A minibinder against an alcohol dehydrogenase domain, trial by trial

The target is an alcohol dehydrogenase catalytic domain-containing protein from Actinomycetes, and the sequence here may be only one domain of it. Alcohol dehydrogenases interconvert alcohols with aldehydes or ketones.

Target sequence: MPSTMRAAVLTAPGIENLHVTDLPVPEPAAGQVRIKVMSFGLNRSEYHSVTGRAEGMSYPRVLGIEASGVVDLDPAGELAPGTQAGTMMGGMGRSFDGGYAQYVVVPREQVITFSSPLEWDVIGSVPETLQTPTAL

The binder is a minibinder of 88 residues.

Starting binder sequence: LYERIIIYFPDEDDEEDDEDEAYFSVFLQDPSGELTPLATISVEGNPYDAAVDILKIMIRGDEDDDESEEGEEEELEALRRLLRRYAR

This is the structural model for those sequences.
């Protein structure tokens, strides 16, 4: 298990303050799940995070209000490592560190699990995370 | 037109052979959720640097109040130009 990870961190309001840096891999507490990120979406709503106008922003902050990948660690043991998972909103990328990183820790209740027959290199997390499940 | 940009990167954390080229794929997602490949970028970039650069273009467009088709086409052209720089 690596001790550090790459992440896009905003240190203050302003796009000029968004940098890729190395951070410790986050540890999930009770009620949280760590996801190994394999896909993330770039949303226009990140504008509010970047300009400091998003509610609940704190700095420094890993941005990204959504991510998909596989469960890396669930301390409660409910989700096996390797389970396909997606997560969005709920404060991620604003009040707590978000999905523009190799790993993200989110509350268990915002983790959606799914199975997809598609190759990982064509699976976008977004349709299955934001919409009613629809075959693509 | 597009709703968002998706960046996907394969997980290469097992001990496989020496063909360990890092790459990532960039997709456009339209309002219906359909994905269109925009670029595949190898060895010379990382997905987080690309994410920062793409966000800069997207945020610039919002500041210019360019919701028109012309503004979106200019934004898409800038994205393609950016990604060509990553893809050698």
């Amino acid at each position: 298990m690596p001790s550090t990870m790459r992440a896009a961190v905003l240190t203050a309001p302003g796009i000029e303050n968004l940098h890729v840096t190395d951070l410790p891999v986050p540890e999930p507490a009770a009620g949280q799940v760590r996801i190994k990120v394999m896909s993330f979406g770039l949303n226009r709503s990140e504008y509010h995070s970047v300009t400091g106008r998003a509610e609940g922003m704190s700095y420094p902050r890993v941005l990204g209000i959504e991510a998909s990948g596989v469960v890396d660690l669930d301390p409660a043991g409910e989700l096996a490592p390797g389970t396909q998972a997606g997560t969005m909103m709920g404060g991620m990328g604003r009040s707590f560190d978000g999905g523009y990183a190799q790993y993200v820790v989110v509350p268990r209740e915002q983790v959606i699990t799914f199975s997809s027959p598609l190759e990982w290199d064509v699976i976008g997390s977004v349709p299955e995370t934001l919409q009613t499940p629809t075959a693509l | 037109l597009y709703e968002r940009i998706i960046i996907y990167f394969p997980d290469e954390d097992d001990e496989e052979d020496d063909e360990d080229e890092a790459y990532f794929s960039v997709f456009l997602q339209d309002p219906s959720g359909e994905l269109t490949p925009l670029a595949t970028i190898s060895v010379e970039g990382n997905p987080y640097d690309a994410a920062v650069d793409i966000l800069k273009i997207m945020i610039r467009g919002d500041e210019d109040d360019d919701e028109s088709e012309e503004g979106e086409e200019e934004e898409l052209e800038a994205l393609r130009r950016l990604l060509r720089r990553y893809a050698r």

The site centers on a target strand running from Val37 to Asn43, whose backbone can pair with a strand from a partner. Around it lie greasy side chains (Leu18, Val20, Phe40, Leu42, Val50), aromatic ones (Tyr47, Tyr100, Trp120) and charged ones (Arg6, Arg44, Glu46, Glu66, Asp121). The starting binder lays its first strand along that target strand and sets its first helix over the greasy patch, while a second helix reaches Arg44. Every structure here, and every gain, loss or tie, is a computational estimate, not a laboratory measurement.

Each trial changes the current lead, meaning the best design so far, and is compared with it.

Trial 1. Change: Y2F, R4K, F9L and Y48W, made to the starting design. Predicted effect on the binder's hold on the target: neither tighter nor looser. Tyr2, in the loop before the first strand, hydrogen-bonds to the target's Arg44; Phe2 has no hydroxyl and rests against Arg44 instead. On the strand, Lys4 keeps the salt bridge to Glu66 and adds contact with Asn43, and Leu9 keeps Phe9's neighbors, Val37, Met38 and Phe40. On the first helix, Trp48 covers the same surface as Tyr48, from Arg6 and Val20 to Phe40 and the Tyr100 loop. These swaps largely preserve size and charge, which may be why little moves. The starting design remains the current lead.

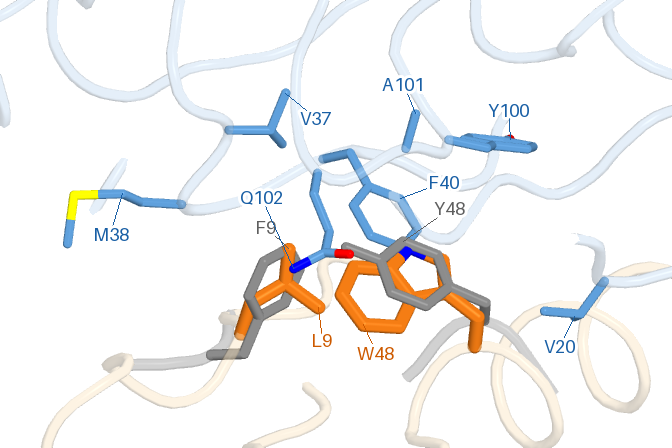
Y48W and F9L, with the old side chains in gray, the new ones in orange and target residues including Phe40, Met38 and Tyr100 in blue. Each close-up shows one of several predicted models, with close polar atoms joined by dashes; a bond that most other predictions lack is treated as absent in the text.

Trial 2. Predicted consequence of R4K, Y8R and K56E: strengthened binding. Lys4 again holds its salt bridge to Glu66 while touching Asn43. Next along the strand, Tyr8 lay against the target's Trp120 and Asp121; Arg8 forms a salt bridge with Asp121. Glu56, on the first helix, stays against Ile15 as Lys56 did. A positive charge facing Asp121 is a likely contributor, though the three changes arrive together and cannot be ranked. Some contacts are lost, among them a backbone hydrogen bond from Ile7 to Ser39. This variant becomes the current lead.

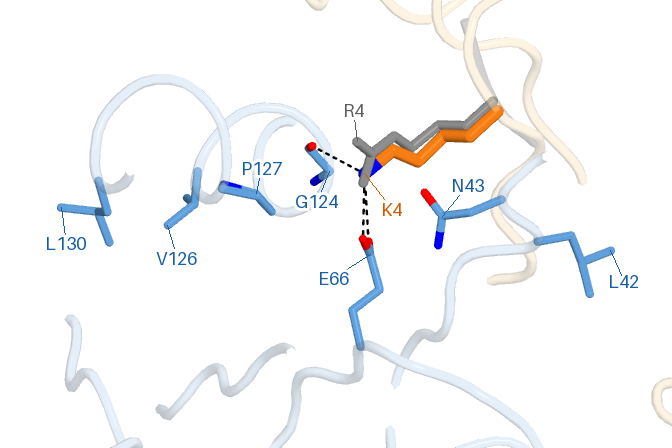
R4K on the first strand, drawn with target residues including Asn43 and Glu66.

Trial 3. F9Q and N46D appear, by prediction, inconsequential for binding. Gln9 keeps the backbone pairing with the target's Met38 and still touches that residue, but gives up Phe9's contact with Phe40. Asn46, in the loop leading into the first helix, only grazes Arg6 and Val20; Asp46 forms a salt bridge with Arg6. The new charge pair may offset the lost greasy contact, though the pair of changes cannot show this. The current lead stays as it was.

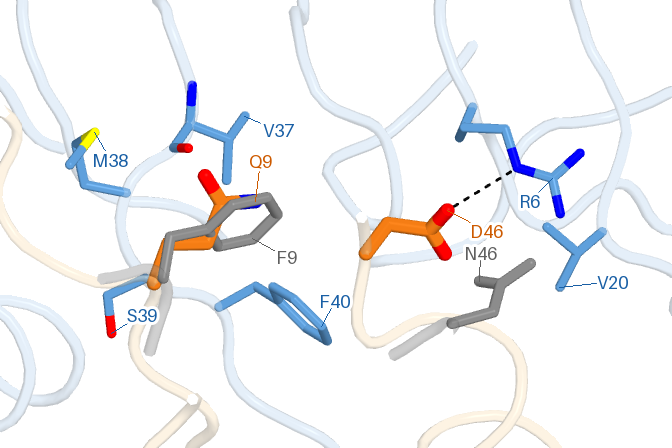
F9Q and N46D, drawn with target residues including Met38, Phe40 and Arg6.

Trial 4. Once the I6E, I7L, V52T and E63D variant is adopted, the binder is predicted to bind the target far more loosely. In the lead, Ile6 makes light contact around Phe40 and Gly124, Ile7 pairs with Phe40 through its backbone and touches Leu42, and on the helix Val52 covers Leu18 while Glu63 brushes Tyr47. The variant's modelled complex is too uncertain for its new contacts to be read. The likeliest strain is Glu6, a charge placed where a greasy side chain sat, but the other changes may share the blame. The variant is dropped.

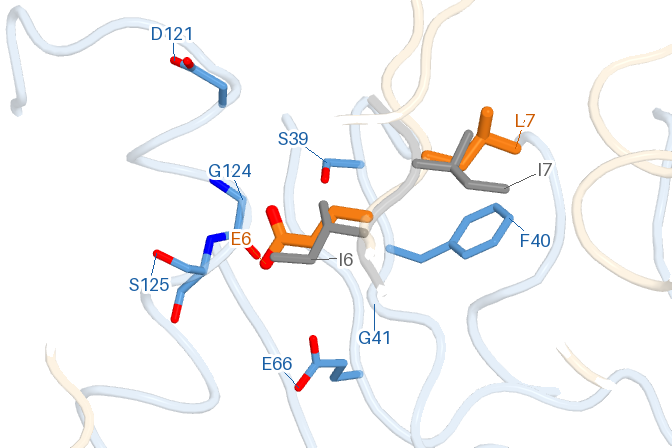
I6E and I7L on the first strand, drawn with target residues including Phe40, Gly41 and Gly124.

Trial 5. Change: P10E, L55K, D62K and E75Q. Predicted effect on the binder's hold on the target: much looser. Pro10, at the end of the strand, only brushes Met38. Leu55, on the first helix, sits against the target's Leu42, Glu46 and Tyr100; Asp62, further along, touches Tyr47; and Glu75, on the second helix, forms a salt bridge with Arg44. Once more no reliable arrangement emerges for the variant. Lys62 and Gln75 both remove negative charge near the positive Arg44, a plausible part of the loss, but Lys55 also replaces a greasy residue. The current lead is unchanged.

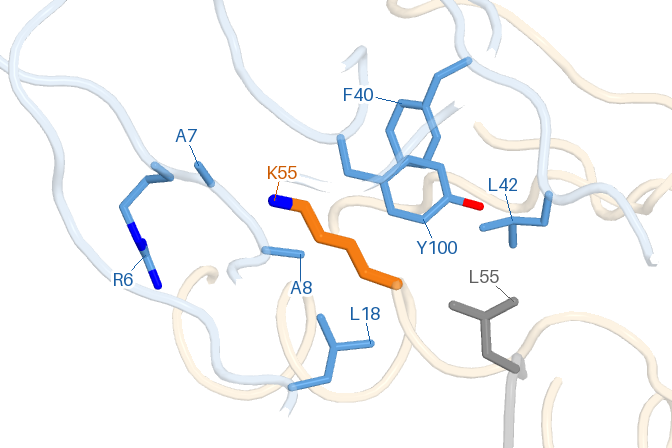
L55K, with the variant laid onto the earlier design's pose, near target residues including Leu42 and Tyr100.

Trial 6. Predicted consequence of K4N and I6Q: severely weakened binding. Lys4 supplies the salt bridge to the target's Glu66 and contact with Asn43, and its strand neighbor Ile6 lies lightly over Ser39, Phe40, Gly41 and Gly124. Asparagine has no charge with which to answer Glu66, which probably hurts; glutamine is also more polar than isoleucine. The modelled complex is again too unsettled to show where the new side chains go, and the two changes cannot be separated. The lead keeps Lys4 and Ile6.

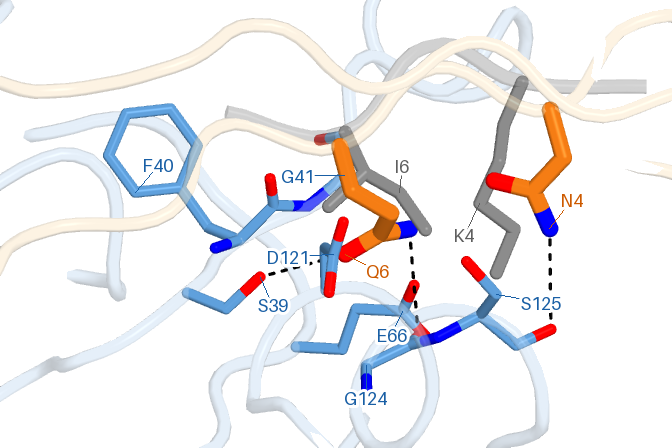
K4N and I6Q, drawn with target residues including Glu66, Phe40 and Gly124.

Trial 7. Y2F and P10E appear, by prediction, beneficial to binding. Phe2 trades Tyr2's hydrogen bond to the target's Arg44 for direct contact with the same residue. Glu10 makes no lasting contact with the target, where Pro10 had only brushed Met38. Elsewhere Arg8 gains contact with Ser39 and Tyr48 with Gln102, while Phe9 loses Phe40 and Asp62 loses Tyr47. An aromatic ring can sit well against arginine, which may help here, but the contacts give no clear account of the gain. This variant is the new current lead.

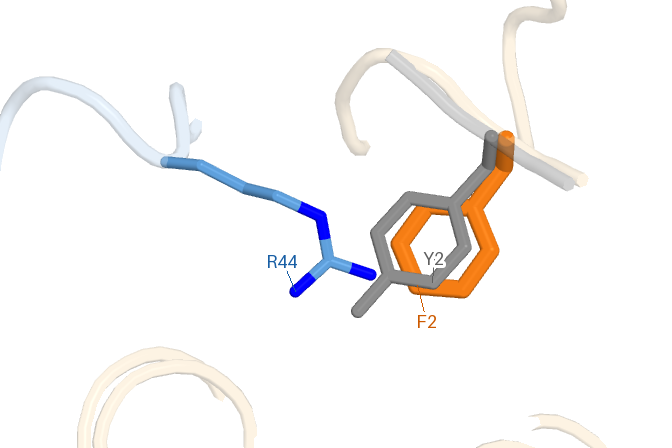
Y2F beside the target's Arg44.

Trial 8. Once the E3F, R8K and E75A variant is adopted, the binder is predicted to bind the target more loosely. Glu3, at the start of the strand, only grazes Arg44, and Phe3 finds no lasting contact. Lys8 still touches Ser39 and Trp120 but loses Arg8's salt bridge with Asp121. Ala75, on the second helix, cannot replace Glu75's salt bridge to Arg44, and Met58 also slips off Arg44. The loss of two charge pairs fits the decline, although no single change can be held responsible. The lead stands.

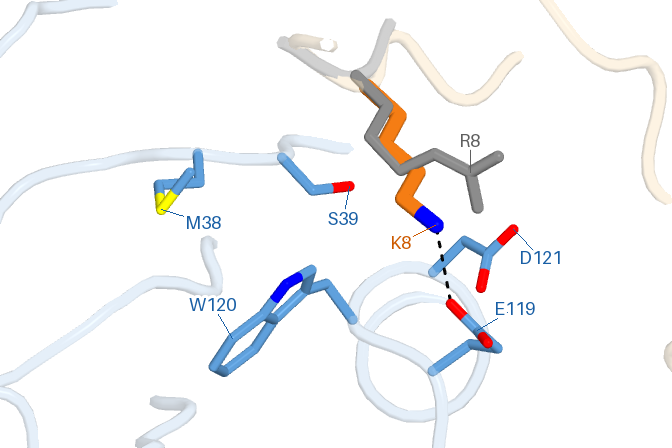
R8K, drawn with target residues including Ser39, Trp120 and Asp121.

Trial 9. Change: N46I and M58F. Predicted effect on the binder's hold on the target: much looser. Ile46 loses even the light touch that Asn46 had on the target's Arg6 and Val20. Phe58, on the first helix, keeps Met58's contacts with Leu42 and Arg44 and adds Asn43. Nearby, Asp62 exchanges its salt bridge with Arg44 for a hydrogen bond to Tyr47, and Leu55 loses Glu46. Isoleucine offers nothing polar to Arg6, a possible cost, but the contacts do not explain so large a drop. The lead is kept.

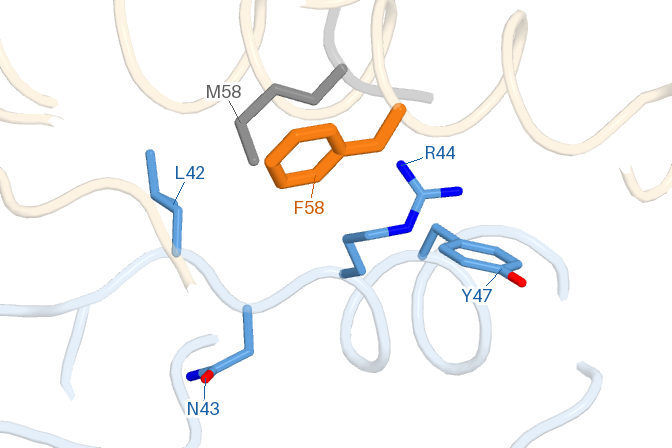
M58F on the first helix, drawn with the target's Leu42, Asn43, Arg44 and Tyr47.

Trial 10. Predicted consequence of F9M, N46D, I54L and D62Q: strengthened binding. Met9 keeps the backbone pairing with the target's Met38 and adds contact with Val37 and Phe40. Asp46 forms a salt bridge with Arg6, as it did in trial 3. Leu54, on the helix, stays on Leu42 just as Ile54 did. Gln62 gives up Asp62's salt bridge with Arg44, but its side chain hydrogen-bonds to that residue's backbone and touches Tyr47. The fuller greasy contact at Met9 may help; the four changes remain entangled. All four enter the current lead.

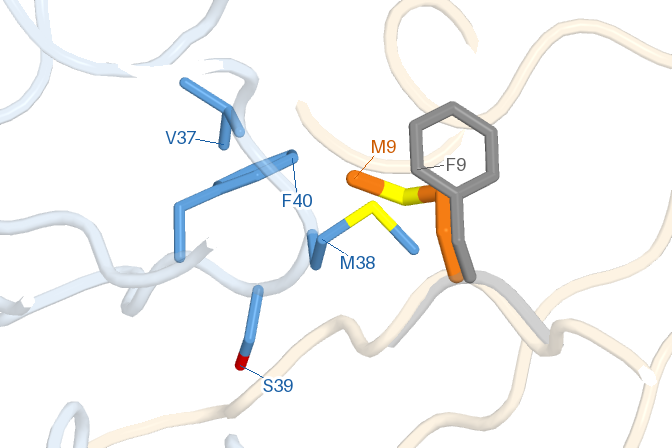
F9M on the first strand, drawn with the target's Val37, Met38, Ser39 and Phe40.

Trial 11. D11P, Y48F, L55M and I59V appear, by prediction, beneficial to binding. Position 11, just past the strand, makes no lasting target contact before or after. Phe48 keeps all of Tyr48's neighbors: Arg6, Val20, Phe40, Tyr100, Ala101 and Gln102. Met55 settles against Leu42 and Tyr100, where Leu55 made only light contact, and Val59 keeps Tyr47 and Val50 while adding Ile15. Glu3 also gains backbone pairing with Arg44. Better greasy contact along the helix is a reasonable explanation, shared among several changes. This variant takes over as the current lead.

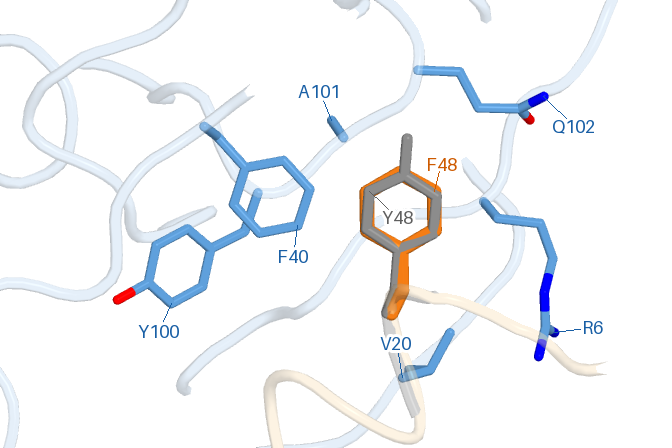
Y48F on the first helix, drawn with target residues including Phe40, Tyr100 and Gln102.

Trial 12. Once the I7E, M55F and E63P variant is adopted, the binder is predicted to bind the target far more loosely. Glu7 keeps Ile7's listed contacts: backbone hydrogen bonds with Ser39 and Phe40, and touch with Phe40. Phe55 loses the target's Tyr100 but keeps Leu42 and reaches Ile15, Leu18, Glu46 and Val50. Pro63, late in the first helix, loses Glu63's contact with Tyr47. Glutamate's charge is a poor match for greasy Phe40, which may be one cause among the three changes. The lead is unchanged.

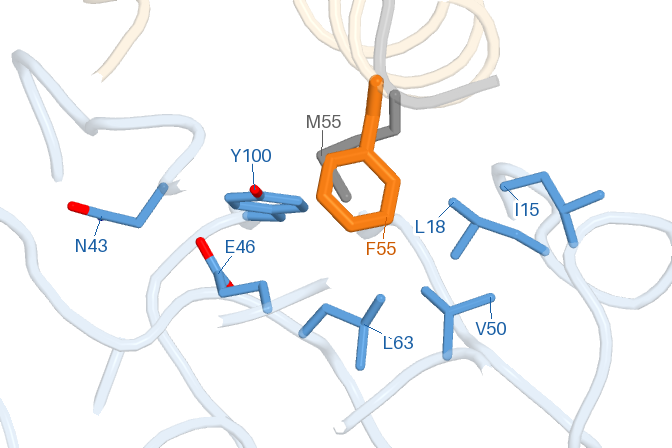
M55F on the first helix, drawn with target residues including Leu18, Val50 and Tyr100.

Trial 13. Change: E3D, I6N, P31S and L54F. Predicted effect on the binder's hold on the target: much looser. Asp3 preserves the backbone pairing with the target's Arg44, Ser31 sits in a loop away from the target as Pro31 did, and Phe54 remains on Leu42. The visible difference is at position 6, where Ile6 rested on Gly124 and Asn6 only skims Ser39, Phe40, Gly41 and Glu66. Polar asparagine is a weaker partner for this largely nonpolar surface, a likely but unproven cause. The variant is not carried forward.

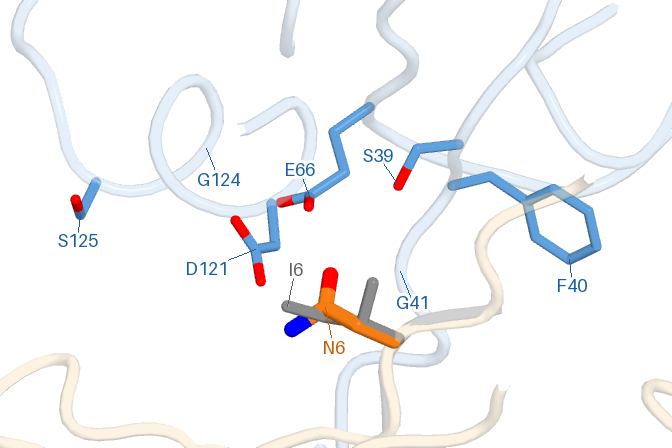
I6N on the first strand, drawn with target residues including Phe40, Glu66 and Gly124.

Trial 14. Predicted consequence of F2Q, S32M and Q62Y: weakened binding. Phe2 rests on the target's Arg44 and its backbone hydrogen-bonds there; Gln2 only skims that residue. Met32 stays clear of the target, as Ser32 did. Tyr62 keeps Gln62's contact with Tyr47 and adds a hydrogen bond to His48. Meanwhile Glu3 loses its backbone pairing with Arg44 and Ile5 its contact with Leu42. The loosened start of the strand fits the loss of Phe2's aromatic ring, though the changes are not isolated. The lead keeps Phe2 and Gln62.

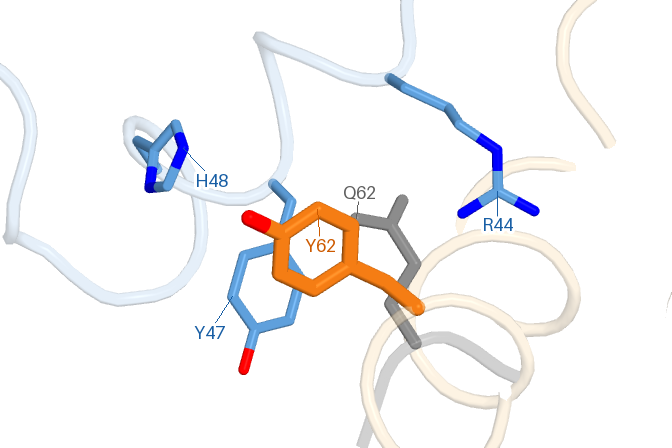
Q62Y on the first helix, drawn with the target's Arg44, Tyr47 and His48.

Trial 15. I7Q, R8E, M9F and F48L appear, by prediction, strongly detrimental to binding. Gln7 keeps its pairing with the target's Phe40 but loses the backbone bond to Ser39. Glu8's side chain hydrogen-bonds to the backbone of Asp121, yet puts one negative charge near another. Phe9 retains Met9's contacts. Leu48 loses Ala101 and Gln102, gaining only Ala7. The backbone bonds of Phe2 and Glu3 to Arg44 also vanish. Repulsion between Glu8 and Asp121 probably contributes, alongside the smaller, non-aromatic Leu48. The lead stays in place.

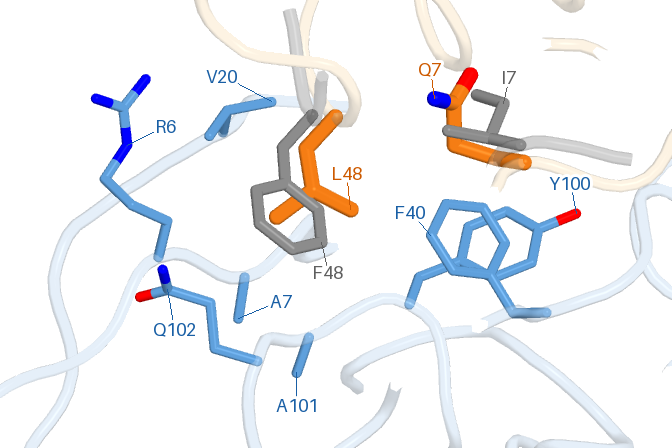
F48L and I7Q, drawn with target residues including Phe40, Ala101 and Gln102.

Trial 16. Once the I6L, L54I and E63A variant is adopted, the binder is predicted to bind the target more loosely. Leu6 gives up Ile6's contact with the target's Gly124 for light touches on Ser39, Phe40, Gly41 and Asp121. Ile54 stays on Leu42, and Ala63 only brushes Tyr47, where Glu63 had firmer contact. Ile7 loses its backbone bond to Ser39, while Met55 gains Ile15 and Val50. Alanine's short side chain probably explains the thinner contact with Tyr47, but not necessarily the whole decline. The lead remains.

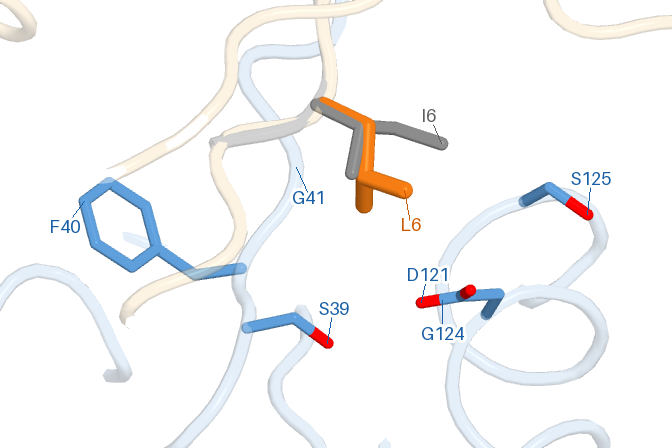
I6L on the first strand, drawn with target residues including Phe40, Asp121 and Gly124.

Trial 17. Change: E3D, M9I, A51I and L54F. Predicted effect on the binder's hold on the target: much looser. Asp3 again keeps its backbone pairing with the target's Arg44, and Phe54 again stays on Leu42. Ile9 retains the backbone pairing with Met38 but loses Met9's side-chain contacts with Val37, Met38 and Phe40. Ile51, on the helix, keeps Ala51's contact with Phe40, swaps Leu42 for Ala8 and Tyr100, and is much bulkier. That added bulk may crowd the helix against the target, though Ile9's losses matter too. The lead is retained.

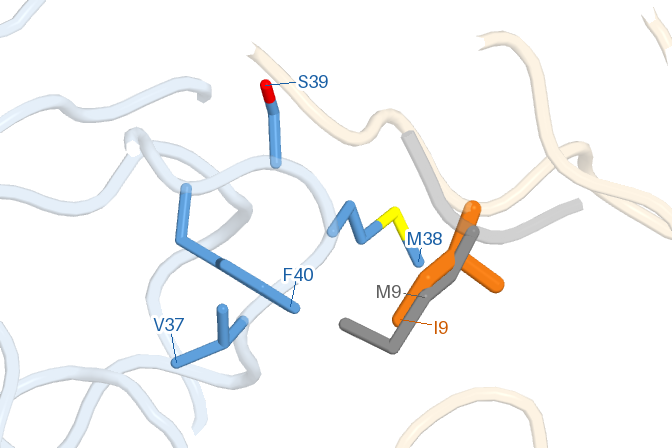
M9I on the first strand, drawn with the target's Val37, Met38, Ser39 and Phe40.

Trial 18. Predicted consequence of A39G, D49E and E74R: strengthened binding. Position 39, on the third strand, and position 74, on the second helix, make no lasting target contact in either version. On the first helix, Glu49 keeps Asp49's salt bridge with the target's Arg6 and adds contact with Val20. Met55 gains Glu46, while Met9 loses Val37 and Phe40. Glutamate's longer side chain plausibly accounts for the added reach to Val20, but the contacts cannot rule out effects from the other two changes. This variant becomes the current lead.

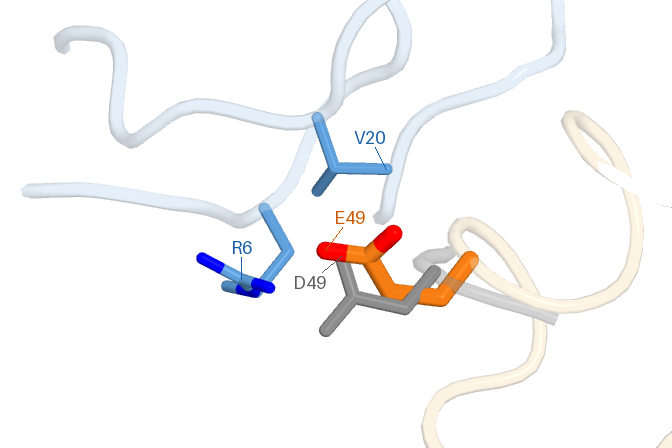
D49E on the first helix, drawn with the target's Arg6 and Val20.

Trial 19. E3D, I7L, R8L and Q62I appear, by prediction, inconsequential for binding. Asp3 keeps the backbone pairing with the target's Arg44. Leu7 holds all of Ile7's contacts and adds Leu42. Leu8 still touches Ser39, the only contact Arg8 had in this lead, and Ile62 keeps Tyr47 while adding Arg44. Against these gains, Phe2 loses its backbone bond to Arg44. Swapping one greasy residue for another at position 7 is mild, in keeping with the tie. The current lead is not replaced.

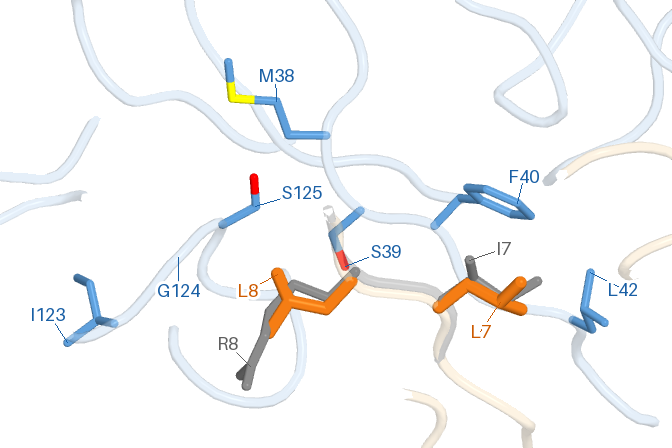
R8L and I7L on the first strand, drawn with target residues including Ser39, Phe40 and Leu42.

The overall best is therefore the variant from trial 18, predicted to bind far more strongly than the starting design. Its modelled interface is confident, but whether it binds in reality is unknown.

Final binder sequence: LFEKIIIRMEPEDDEEDDEDEAYFSVFLQDPSGELTPLGTISVEGDPFEAAVDLMEIMVRGQEDDDESEEGEERELEALRRLLRRYAR

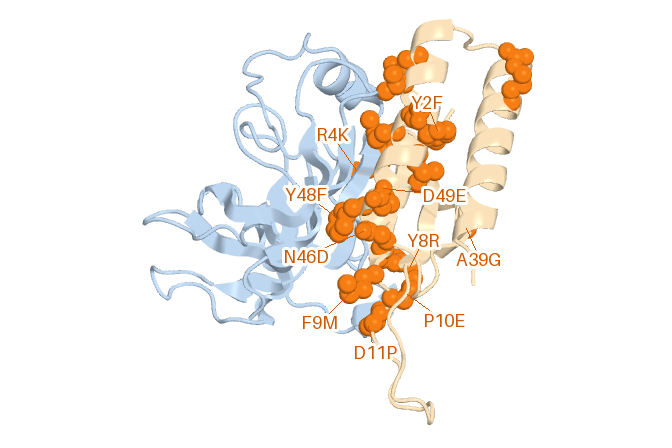
The whole final complex, with the target in pale blue, the binder in pale orange and the side chains that differ from the start as orange spheres.

What this target wants from a binder, so far as the predictions show, begins with a strand laid along its own. Positions 3, 5, 7 and 9 pair by backbone with the target's Arg44, Leu42, Phe40 and Met38. Position 7 favors a greasy side chain: leucine held level in one trial, while glutamate and glutamine appeared only in large losses. Position 6 is best left as isoleucine, since every replacement tried came with a decline, though never alone. Methionine is the favored choice at position 9; isoleucine there lost side-chain contact.

The strand also needs matched charge. Lysine at position 4 answers Glu66, and phenylalanine at position 2 suits Arg44. Arginine at position 8 arrived with a gain, but leucine later did as well, so the firmer advice is to avoid a negative charge near Asp121.

On the first helix, position 48 wants a large aromatic side chain over Phe40 and the Tyr100 loop. Position 51 is best kept small, and positions 54, 55 and 58 greasy, with leucine, methionine and methionine the favored set; phenylalanine at any of these three came only with large losses. Acids at positions 46 and 49 suit Arg6, and Glu75 on the second helix suits Arg44. Glu63 is worth keeping beside Tyr47, while position 62 is more forgiving: glutamine and isoleucine both served.

The predictions thus favor greasy contact over the central patch, acids facing the arginines, and no polar or charged intruders at positions 6 and 7. Most changes were tried in company, so these are leanings to test, not settled rules.